Researcher: The target is an SCP-2 sterol transfer family protein from Actinomycetota.

Target sequence: MATVEEVDAVLWQLLGRFGEVDEDLRALLPSRRTIEARCPDLDYVRHAEWRQGELFVLDEAPPRRADIRISMVSDDLVAIANGELAFSRAYASNRVRLDASMTDLLRLRAVL

Starting minibinder sequence: MSEMKLRIKMLERPIEAIEEGKAEEFAIEFINNPEYEEYGEKMKKAYEEYLKSDETPEEALVRFFFKNN

Computed backbone of the complex, before any changes:
């Protein structure tokens, strides 16, 4: 079980990967999405907003259900951020729970 | 072409197909496109599984791309 400090650090690493998408993928990305990331083993929840090519950490939960909701235990988040566990493999084996539209799932697959 | 760039190109079409309600048509076109070689065979297997399942065609496409790419 990772600490909250470790999870916060690796969350920034994962969010930075969105900034590394090339121009072809940017055309597929939505103009706005809200994101909820959870580590249920730590009671850890963070929110962010994707807006016009940038990702912003939100201080509070949005007033409506987030467009993309991602949940995994803290050790898996760290493993994904370190490149030790592929995100697609974790999703396929039910280690990561995703709640998003079908097209948003494909967009996530392209990035991750 | 890099693997990342190929993966991005392979996902543009299925995203458009889902938005247009044409996921099944996309799958059939994918199966019949010889440029995809072994991925065409994998898509054919996924399509046959879809036909026996309660999945929507969109769910089957997502399952395919998370599992086989």
């Amino acid at each position: 079980m990772a600490t909250v400090e470790e999870v916060d650090a690796v969350l920034w690493q994962l969010l930075g990967r969105f900034g590394e998408v090339d121009e072809d993928l940017r055309a597929l990305l939505p103009s706005r999405r809200t994101i909820e990331a959870r580590c249920p083993d730590l009671d850890y929840v963070r929110h962010a907003e994707w807006r016009q090519g940038e990702l912003f950490v939100l201080d509070e939960a949005p007033p409506r259900r987030a467009d993309i909701r991602i949940s995994m235990v803290s050790d898996d988040l760290v493993a994904i951020a370190n490149g030790e566990l592929a995100f697609s493999r974790a999703y396929a084996s039910n280690r990561v729970r995703l709640d998003a539209s079908m097209t948003d799932l494909l967009r996530l697959r392209a990035v991750l | 072409m890099s693997e990342m760039k190929l993966r991005i190109k392979m996902l543009e079409r299925p995203i458009e197909a889902i938005e247009e309600g044409k996921a099944e048509e996309f799958a059939i076109e994918f199966i019949n496109n010889p440029e995809y070689e072994e991925y065409g065979e994998k898509m054919k297997k996924a399509y046959e599984e879809y036909l026996k399942s309660d999945e929507t065609p969109e769910e089957a496409l997502v399952r395919f791309f998370f599992k086989n790419n």

Modeller: All structures and outcomes here are computed predictions, not measurements.

Researcher: What do the binder substitutions Ile18 to Tyr and Glu19 to His do to binding strength?

Modeller: Predicted binding strength falls sharply. In the starting binder's first helix, Ile18 rests against the target's Met102 and Thr103, while Glu19 forms a salt bridge with target Arg107. The variant cannot be placed reliably. A bulky ring and the loss of the negative charge could both contribute. The starting design remains the template, the best so far, on which the next variant is built.

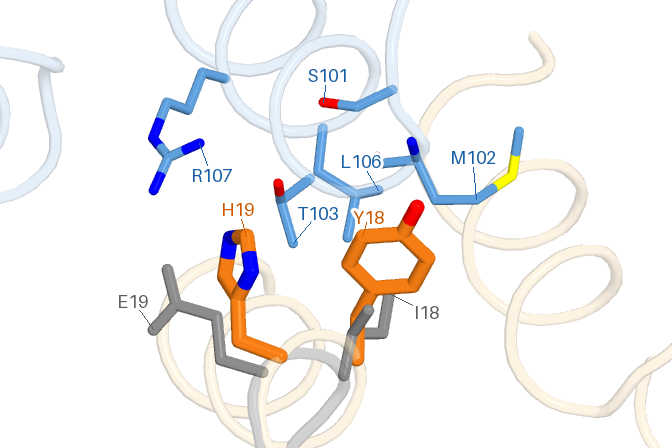
Ile18 to Tyr and Glu19 to His overlaid on the earlier pose, with old side chains gray, new ones orange, and target residues including Met102, Thr103 and Arg107 blue. In every panel, a dashed line is a polar contact in that particular model; the description keeps to bonds found in a majority of the models.

Researcher: Val62 to Ala would impair recognition of the target. True?

Modeller: True, recognition is predicted to suffer. Val62, in the binder's fourth helix, sits against the target's Met102, Leu105 and Leu106. Alanine gives no dependable pose, probably because one methyl group is too small to cover this hydrophobic patch.

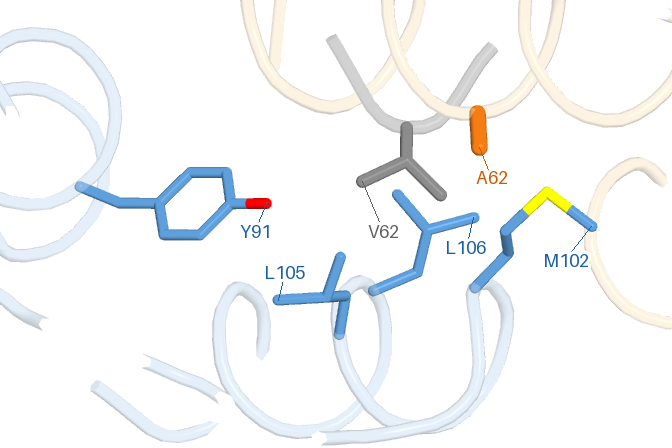
Val62 to Ala beside the target's Tyr91, Met102, Leu105 and Leu106.

Researcher: Would you expect Ile15 to Arg with Glu58 to Met to destabilise the complex?

Modeller: Yes, it is expected to be much less stable. The binder's Ile15, on the first helix, lies among target Leu28, Thr103, Leu106 and Arg107, and Glu58, on the fourth, meets target Met102. The new contacts are uncertain. Arginine plausibly fits poorly between leucines and another positive charge, though methionine may share the blame.

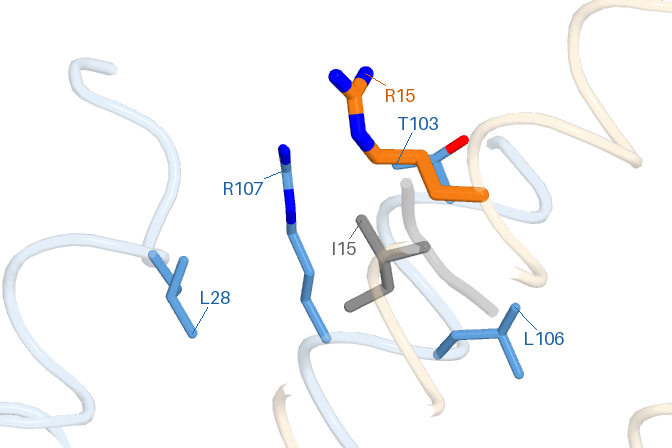
Ile15 to Arg among the target's Leu28, Thr103, Leu106 and Arg107.

Researcher: Does Phe66 to Trp reduce how well the binder holds on?

Modeller: No, the predicted hold becomes firmer. Phe66, on the fourth helix, occupies a pocket formed by the target's Phe87, Ser88, Tyr91, Leu98, Leu105 and Arg109. Tryptophan keeps most of this packing, reaches target Leu108 and Leu112, and now engages Leu105 through a hydrogen bond to its backbone. The larger ring seems to fill the pocket better while supplying an NH donor that phenylalanine lacks. This variant becomes the template.

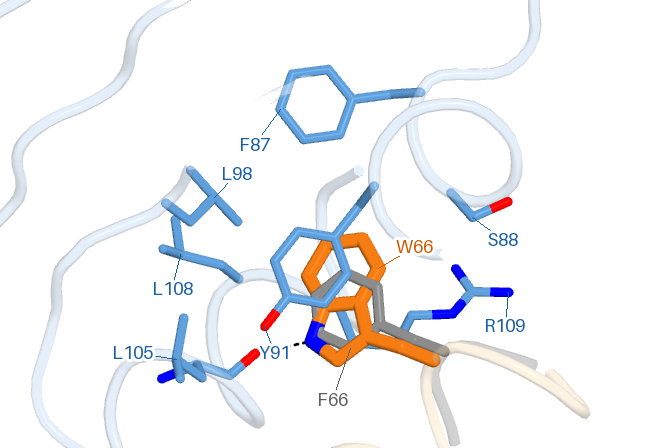
Phe66 to Trp with target residues including Phe87, Tyr91, Leu105 and Leu108.

Researcher: Is Ile18 to Gln with Phe65 to Ile enhancing, neutral or detrimental for affinity?

Modeller: Detrimental, as modelled. Gln18 retains contact with the target's Met102 and Leu106 but not Thr103. On the fourth helix, Ile65 still meets target Leu106, and packs against Arg109 in place of a backbone hydrogen bond. The binder's Ile15 also loses target Leu28 and Thr103. A polar amide may suit this greasy surface less well, but neither substitution is tested alone.

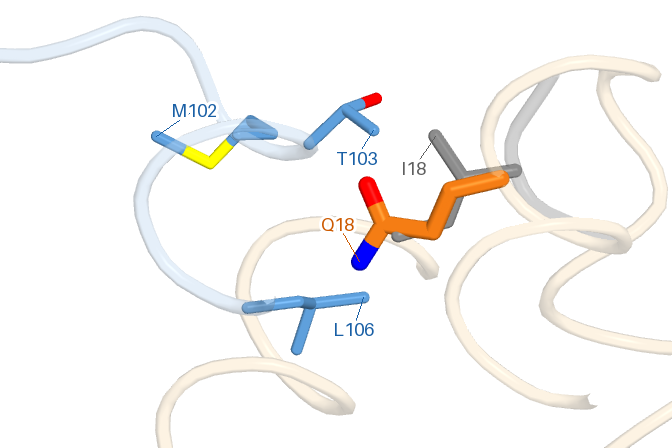
Ile18 to Gln near the target's Met102, Thr103 and Leu106.

Researcher: What is the impact of Ile15 to Glu with Leu61 to Val on binding strength?

Modeller: Computed binding strength drops steeply. In the template, Ile15 touches the target's Leu28, Thr103, Leu106 and Arg107, whereas Leu61, on the fourth helix, only grazes Leu106. No trustworthy arrangement emerges for the variant. Placing a charge against leucines could be costly, and shortening Leu61 might disturb the binder's own packing.

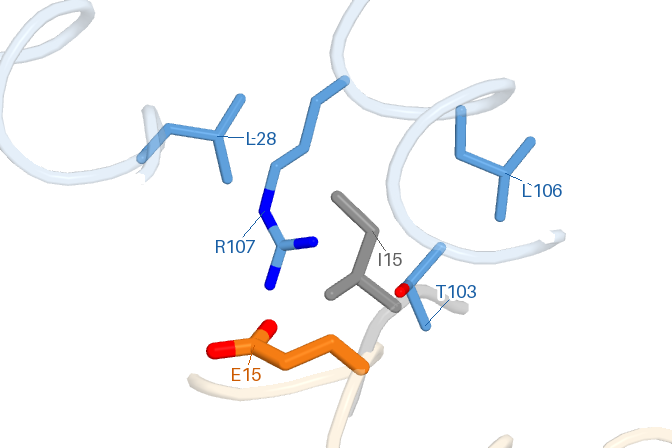
Ile15 to Glu superimposed on the earlier pose, beside the target's Leu28, Thr103, Leu106 and Arg107.

Researcher: Glu12 to Ala with Glu19 to Trp would impair recognition. True?

Modeller: True, predicted recognition is badly impaired. Glu12, on the first helix, hardly reaches target Leu28, but Glu19 pairs with target Arg107. Tryptophan cannot make that salt bridge, which is a plausible cause, though two substitutions and an unresolved pose leave it unproven.

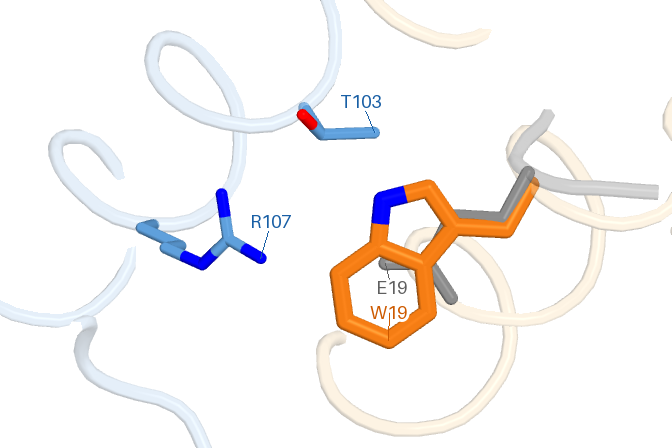
Glu19 to Trp near the target's Thr103 and Arg107.

Researcher: Would you expect Ile8 to Asn with Trp66 to Arg to destabilise the complex?

Modeller: Yes, the modelled complex is greatly destabilised. Ile8, on the first helix, lies against the target's Asp24 and Leu25, and Trp66 fills the pocket. The variant has no convincing placement. Both substitutions put polar groups where hydrophobic ones sit, and arginine may also be repelled by the target's Arg109.

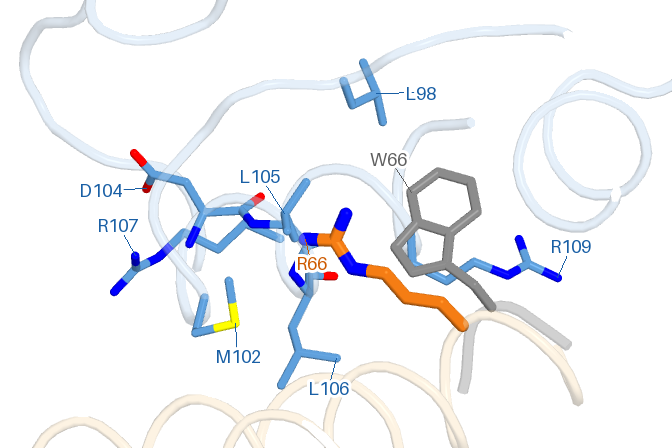
Trp66 to Arg overlaid on the earlier pose, with target residues including Leu98, Leu105 and Arg109.

Researcher: Do Lys5 to Glu and Arg7 to Lys loosen the binder's hold?

Modeller: Yes, the predicted hold is reduced. In the template's first helix, Lys5 forms a salt bridge with target Asp24. Arg7 leans on target Arg109, despite their like charges, and hydrogen-bonds to the backbone of target Ala110. Neither replacement keeps a steady contact. Charge reversal presumably breaks the bridge, while lysine lacks arginine's reach and broad hydrogen-bonding head.

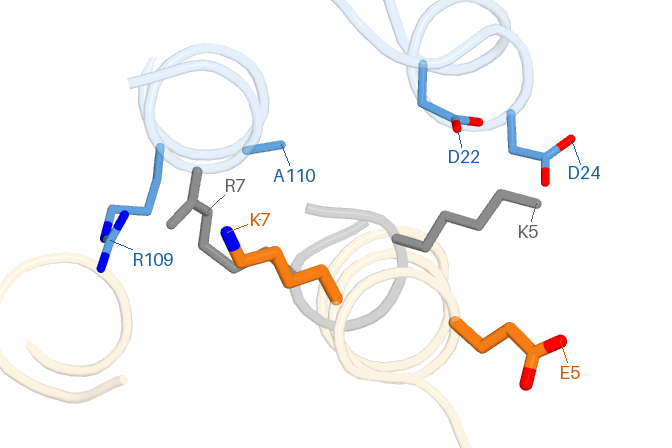
Lys5 to Glu and Arg7 to Lys with the target's Asp22, Asp24, Arg109 and Ala110.

Researcher: How would you classify the effect of Leu11 to Tyr with Phe65 to Ile on affinity?

Modeller: Strongly detrimental in the prediction. Leu11, on the first helix, contacts the target's Leu106, Arg109 and Ala110; tyrosine exchanges Leu106 for Leu28. Ile65 stays on Leu106 but loses the backbone hydrogen bond to Arg109, and the binder's Lys5 loses its salt bridge. The tyrosine ring may be too bulky here, although this pair cannot isolate its effect.

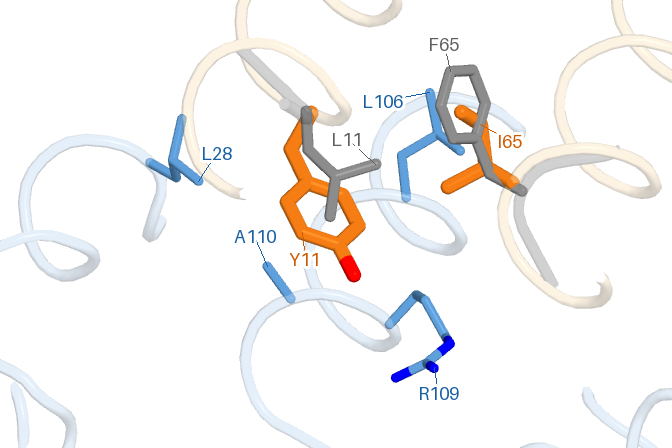
Leu11 to Tyr and Phe65 to Ile beside the target's Leu28, Leu106, Arg109 and Ala110.

Researcher: What do Glu12 to Lys and Phe65 to Val do to binding strength?

Modeller: Predicted binding strength increases. Lys12 settles against target Leu28, which glutamate only brushes, perhaps thanks to its longer hydrocarbon stem. Val65 packs against target Leu106 and Arg109 without the backbone hydrogen bond. The binder's Met4 gains target Asp22 and its Leu11 gains Leu28, while some contacts disappear, including the Lys5 salt bridge. The credit belongs to the pair, and both enter the template.

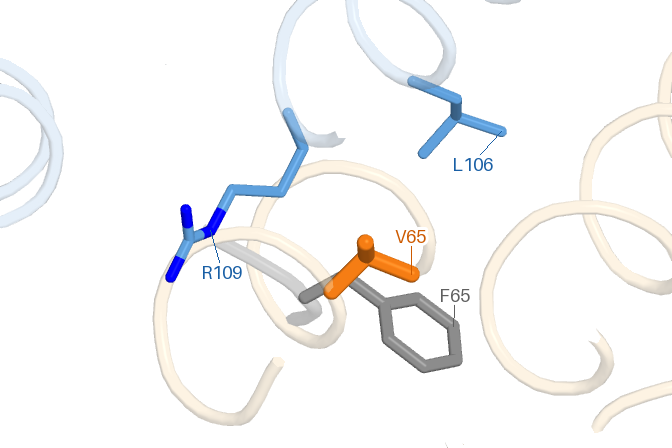
Phe65 to Val next to the target's Leu106 and Arg109.

Researcher: Leu11 to Phe would impair recognition. True?

Modeller: True, and the predicted loss is large. Leu11 now touches the target's Leu28, Arg109 and Ala110, and phenylalanine keeps only the last two. Further away, the binder's Met4 loses target Leu25, Arg7 loses a hydrogen bond to the target's Arg109 backbone, and Trp66 loses target Leu112. This suggests that an aromatic ring here shifts how the whole binder sits.

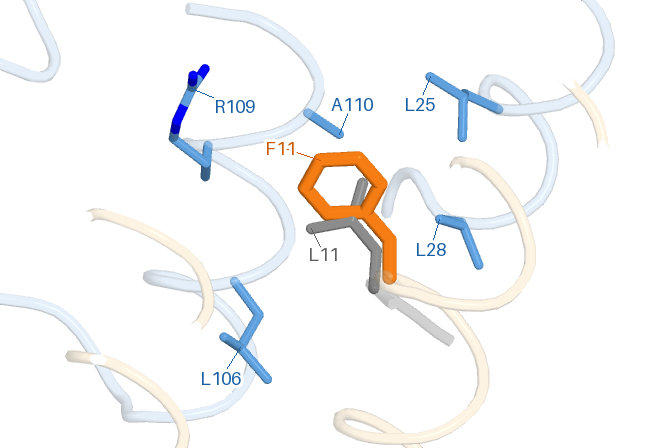
Leu11 to Phe among the target's Leu25, Leu28, Leu106, Arg109 and Ala110.

Researcher: Would you expect Ile18 to Val with Glu58 to Asp to destabilise the complex?

Modeller: Yes, lower stability is expected. Val18 keeps target Thr103 but trades Met102 for Leu106, while Asp58 packs against Met102, which glutamate only skims. The binder's Met4, Arg7 and Lys12 each lose a contact, though others form. Isoleucine's extra carbon may matter for reaching Met102, but the two effects are entangled.

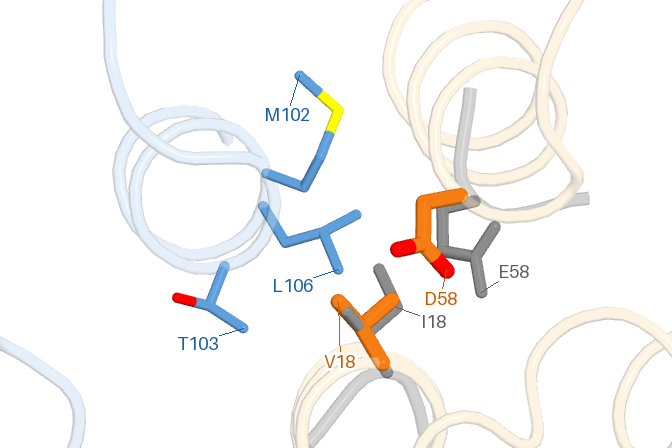
Ile18 to Val and Glu58 to Asp near the target's Met102, Thr103 and Leu106.

Researcher: Does Glu58 to Asp with Asn69 to Val reduce the hold on the target?

Modeller: No, the computed hold becomes firmer. Asp58 again lies against target Met102. At the binder's tail, Val69 gives up asparagine's backbone hydrogen bond to target Arg109 and scarcely touches it. These contacts do not readily explain the gain. Still, Asp58 is evidently tolerated, which points to Val18 as the previous variant's likely liability. Asp58 and Val69 join the template.

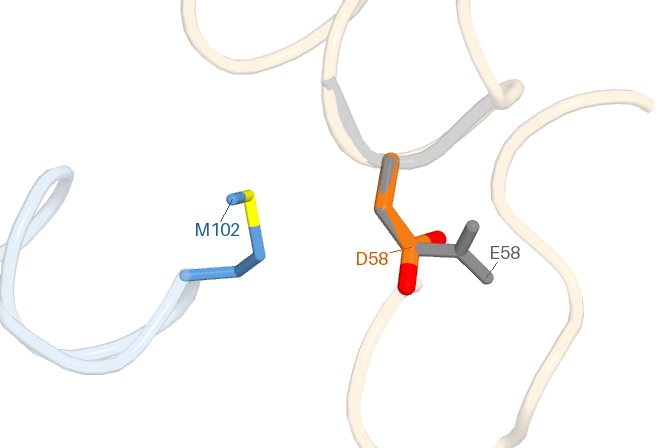
Glu58 to Asp beside the target's Met102.

Researcher: Is Trp66 to Val enhancing, neutral or detrimental?

Modeller: Severely detrimental to predicted affinity. Of the whole target pocket, valine reaches only Tyr91, and the hydrogen bond to the Leu105 backbone is gone. The binder's Asp58 and Val65 also lose target Met102 and Arg109, respectively. Being hydrophobic is apparently insufficient without the size to fill the space.

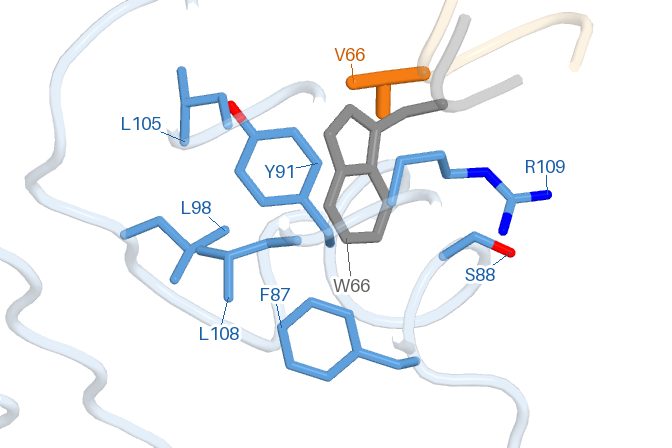
Trp66 to Val with target residues including Phe87, Tyr91, Leu98 and Leu105.

Researcher: How do Met4 to Arg and Ile18 to Lys affect binding strength?

Modeller: Modelled binding strength decreases greatly. Met4, early in the first helix, touches the target's Asp22 and Leu25; arginine keeps only Leu25 and forms no salt bridge. Lys18 stays on target Met102 but swaps Thr103 for Leu106, and the binder's Ile15 also leaves Thr103. Either new charge could be unwelcome against these nonpolar side chains.

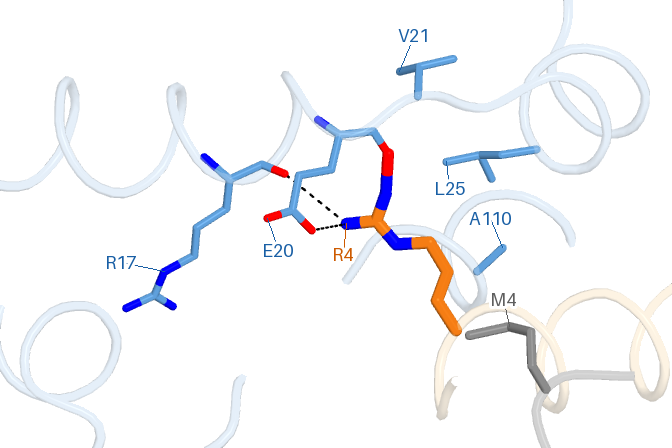
Met4 to Arg, with the old binder overlaid on the new pose, near target residues including Glu20, Val21 and Leu25.

Researcher: Met4 to Ile with Asp58 to Arg would impair recognition. True?

Modeller: True, recognition is predicted to be far poorer. Yet Ile4 still meets the target's Asp22 and Leu25, and Arg58 still meets its Met102. The binder's Ile18 moves from target Met102 to Leu106, but so small a rearrangement does not explain so large a loss.

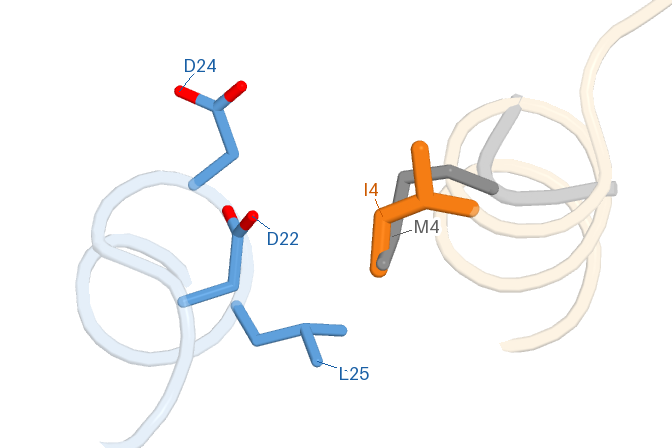
Met4 to Ile beside the target's Asp22, Asp24 and Leu25.

Researcher: Would you expect Pro14 to Ile with Ile15 to Glu to destabilise the complex?

Modeller: Yes, the complex is predicted to be less stable. On the first helix, Ile14 makes fuller contact with target Leu106 than proline does. Glu15 keeps target Thr103 and forms a salt bridge with Arg107, but surrenders isoleucine's packing against Leu106 and Arg107. The binder's Met4, Leu11 and Ile18 each lose a contact too. The new interactions seemingly fail to repay the lost packing.

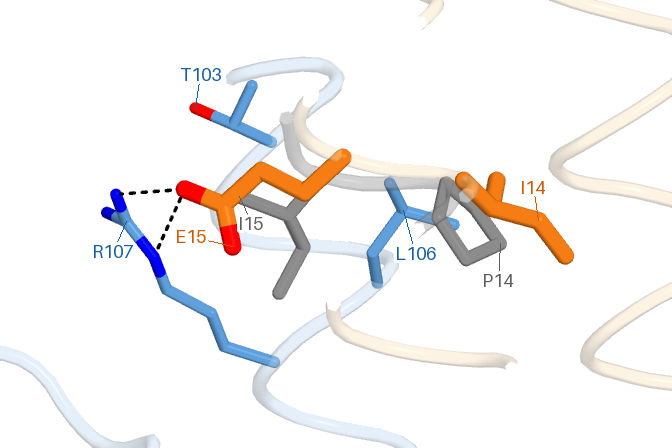
Pro14 to Ile and Ile15 to Glu near the target's Thr103, Leu106 and Arg107.

Researcher: Do Trp66 to Phe and Val69 to Leu weaken the binder's hold?

Modeller: Yes, the predicted hold is much weaker. Phenylalanine remains in the pocket but loses the target's Leu108 and Leu112 and the hydrogen bond to Leu105. Leu69 restores a backbone hydrogen bond to target Arg109. Given the earlier result for Phe66 to Trp alone, losing tryptophan probably explains at least part of the decline.

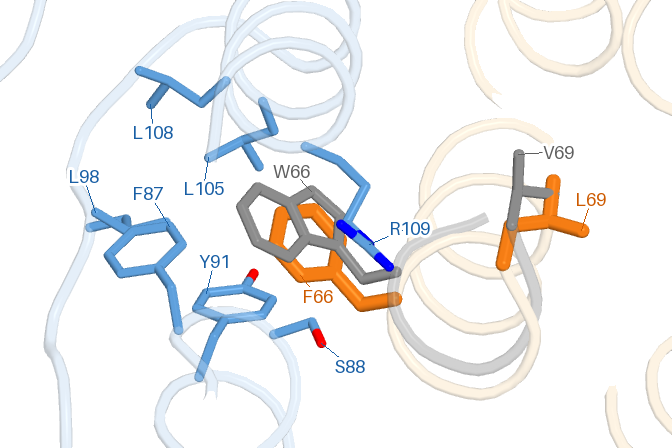
Trp66 to Phe and Val69 to Leu with target residues including Tyr91, Leu105, Leu108 and Arg109.

Researcher: Which design is best overall?

Modeller: The template carrying Glu12 to Lys, Glu58 to Asp, Phe65 to Val, Phe66 to Trp and Asn69 to Val. It ranks far above the start, and its interface is confidently predicted.

Its sequence: MSEMKLRIKMLKRPIEAIEEGKAEEFAIEFINNPEYEEYGEKMKKAYEEYLKSDETPDEALVRFVWKNV

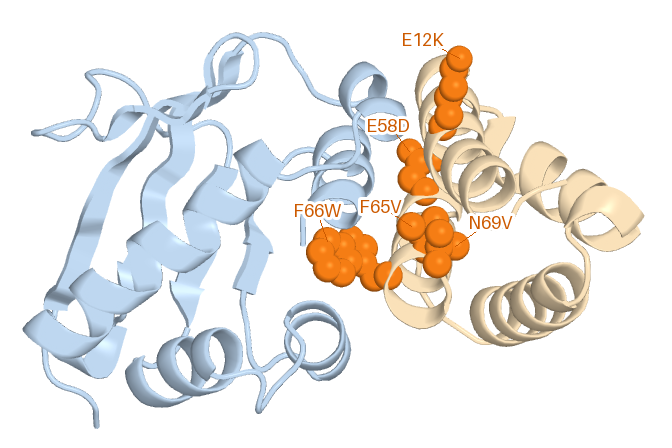
The final complex, with the target pale blue, the binder pale orange and side chains that differ from the start as orange spheres.

Researcher: What does this target want from a binder?

Modeller: The predictions favor two helices presenting closely fitted hydrophobic side chains. The clearest preference is for tryptophan at binder position 66, filling the pocket around the target's Phe87, Tyr91 and Leu108 and hydrogen-bonding to the Leu105 backbone. Single substitutions also support the binder's Val62 against target Met102, Leu105 and Leu106, and its Leu11 against target Leu28, Arg109 and Ala110.

Paired substitutions give less direct support for the binder's Ile15 and Ile18 around target Thr103, its Met4 and Ile8 on target Leu25, and its acidic Glu19 opposite target Arg107. In the binder, Lys12 with Val65, and Asp58 with Val69, are favored as pairs.

The predictions argue against smaller side chains at binder positions 62 and 66, aromatic rings at 11 and, more tentatively, polar or charged groups at 8, 15 and 18 or loss of the acid at 19 or 58. They favor preserving the hydrophobic fit over trading it for an extra salt bridge or hydrogen bond.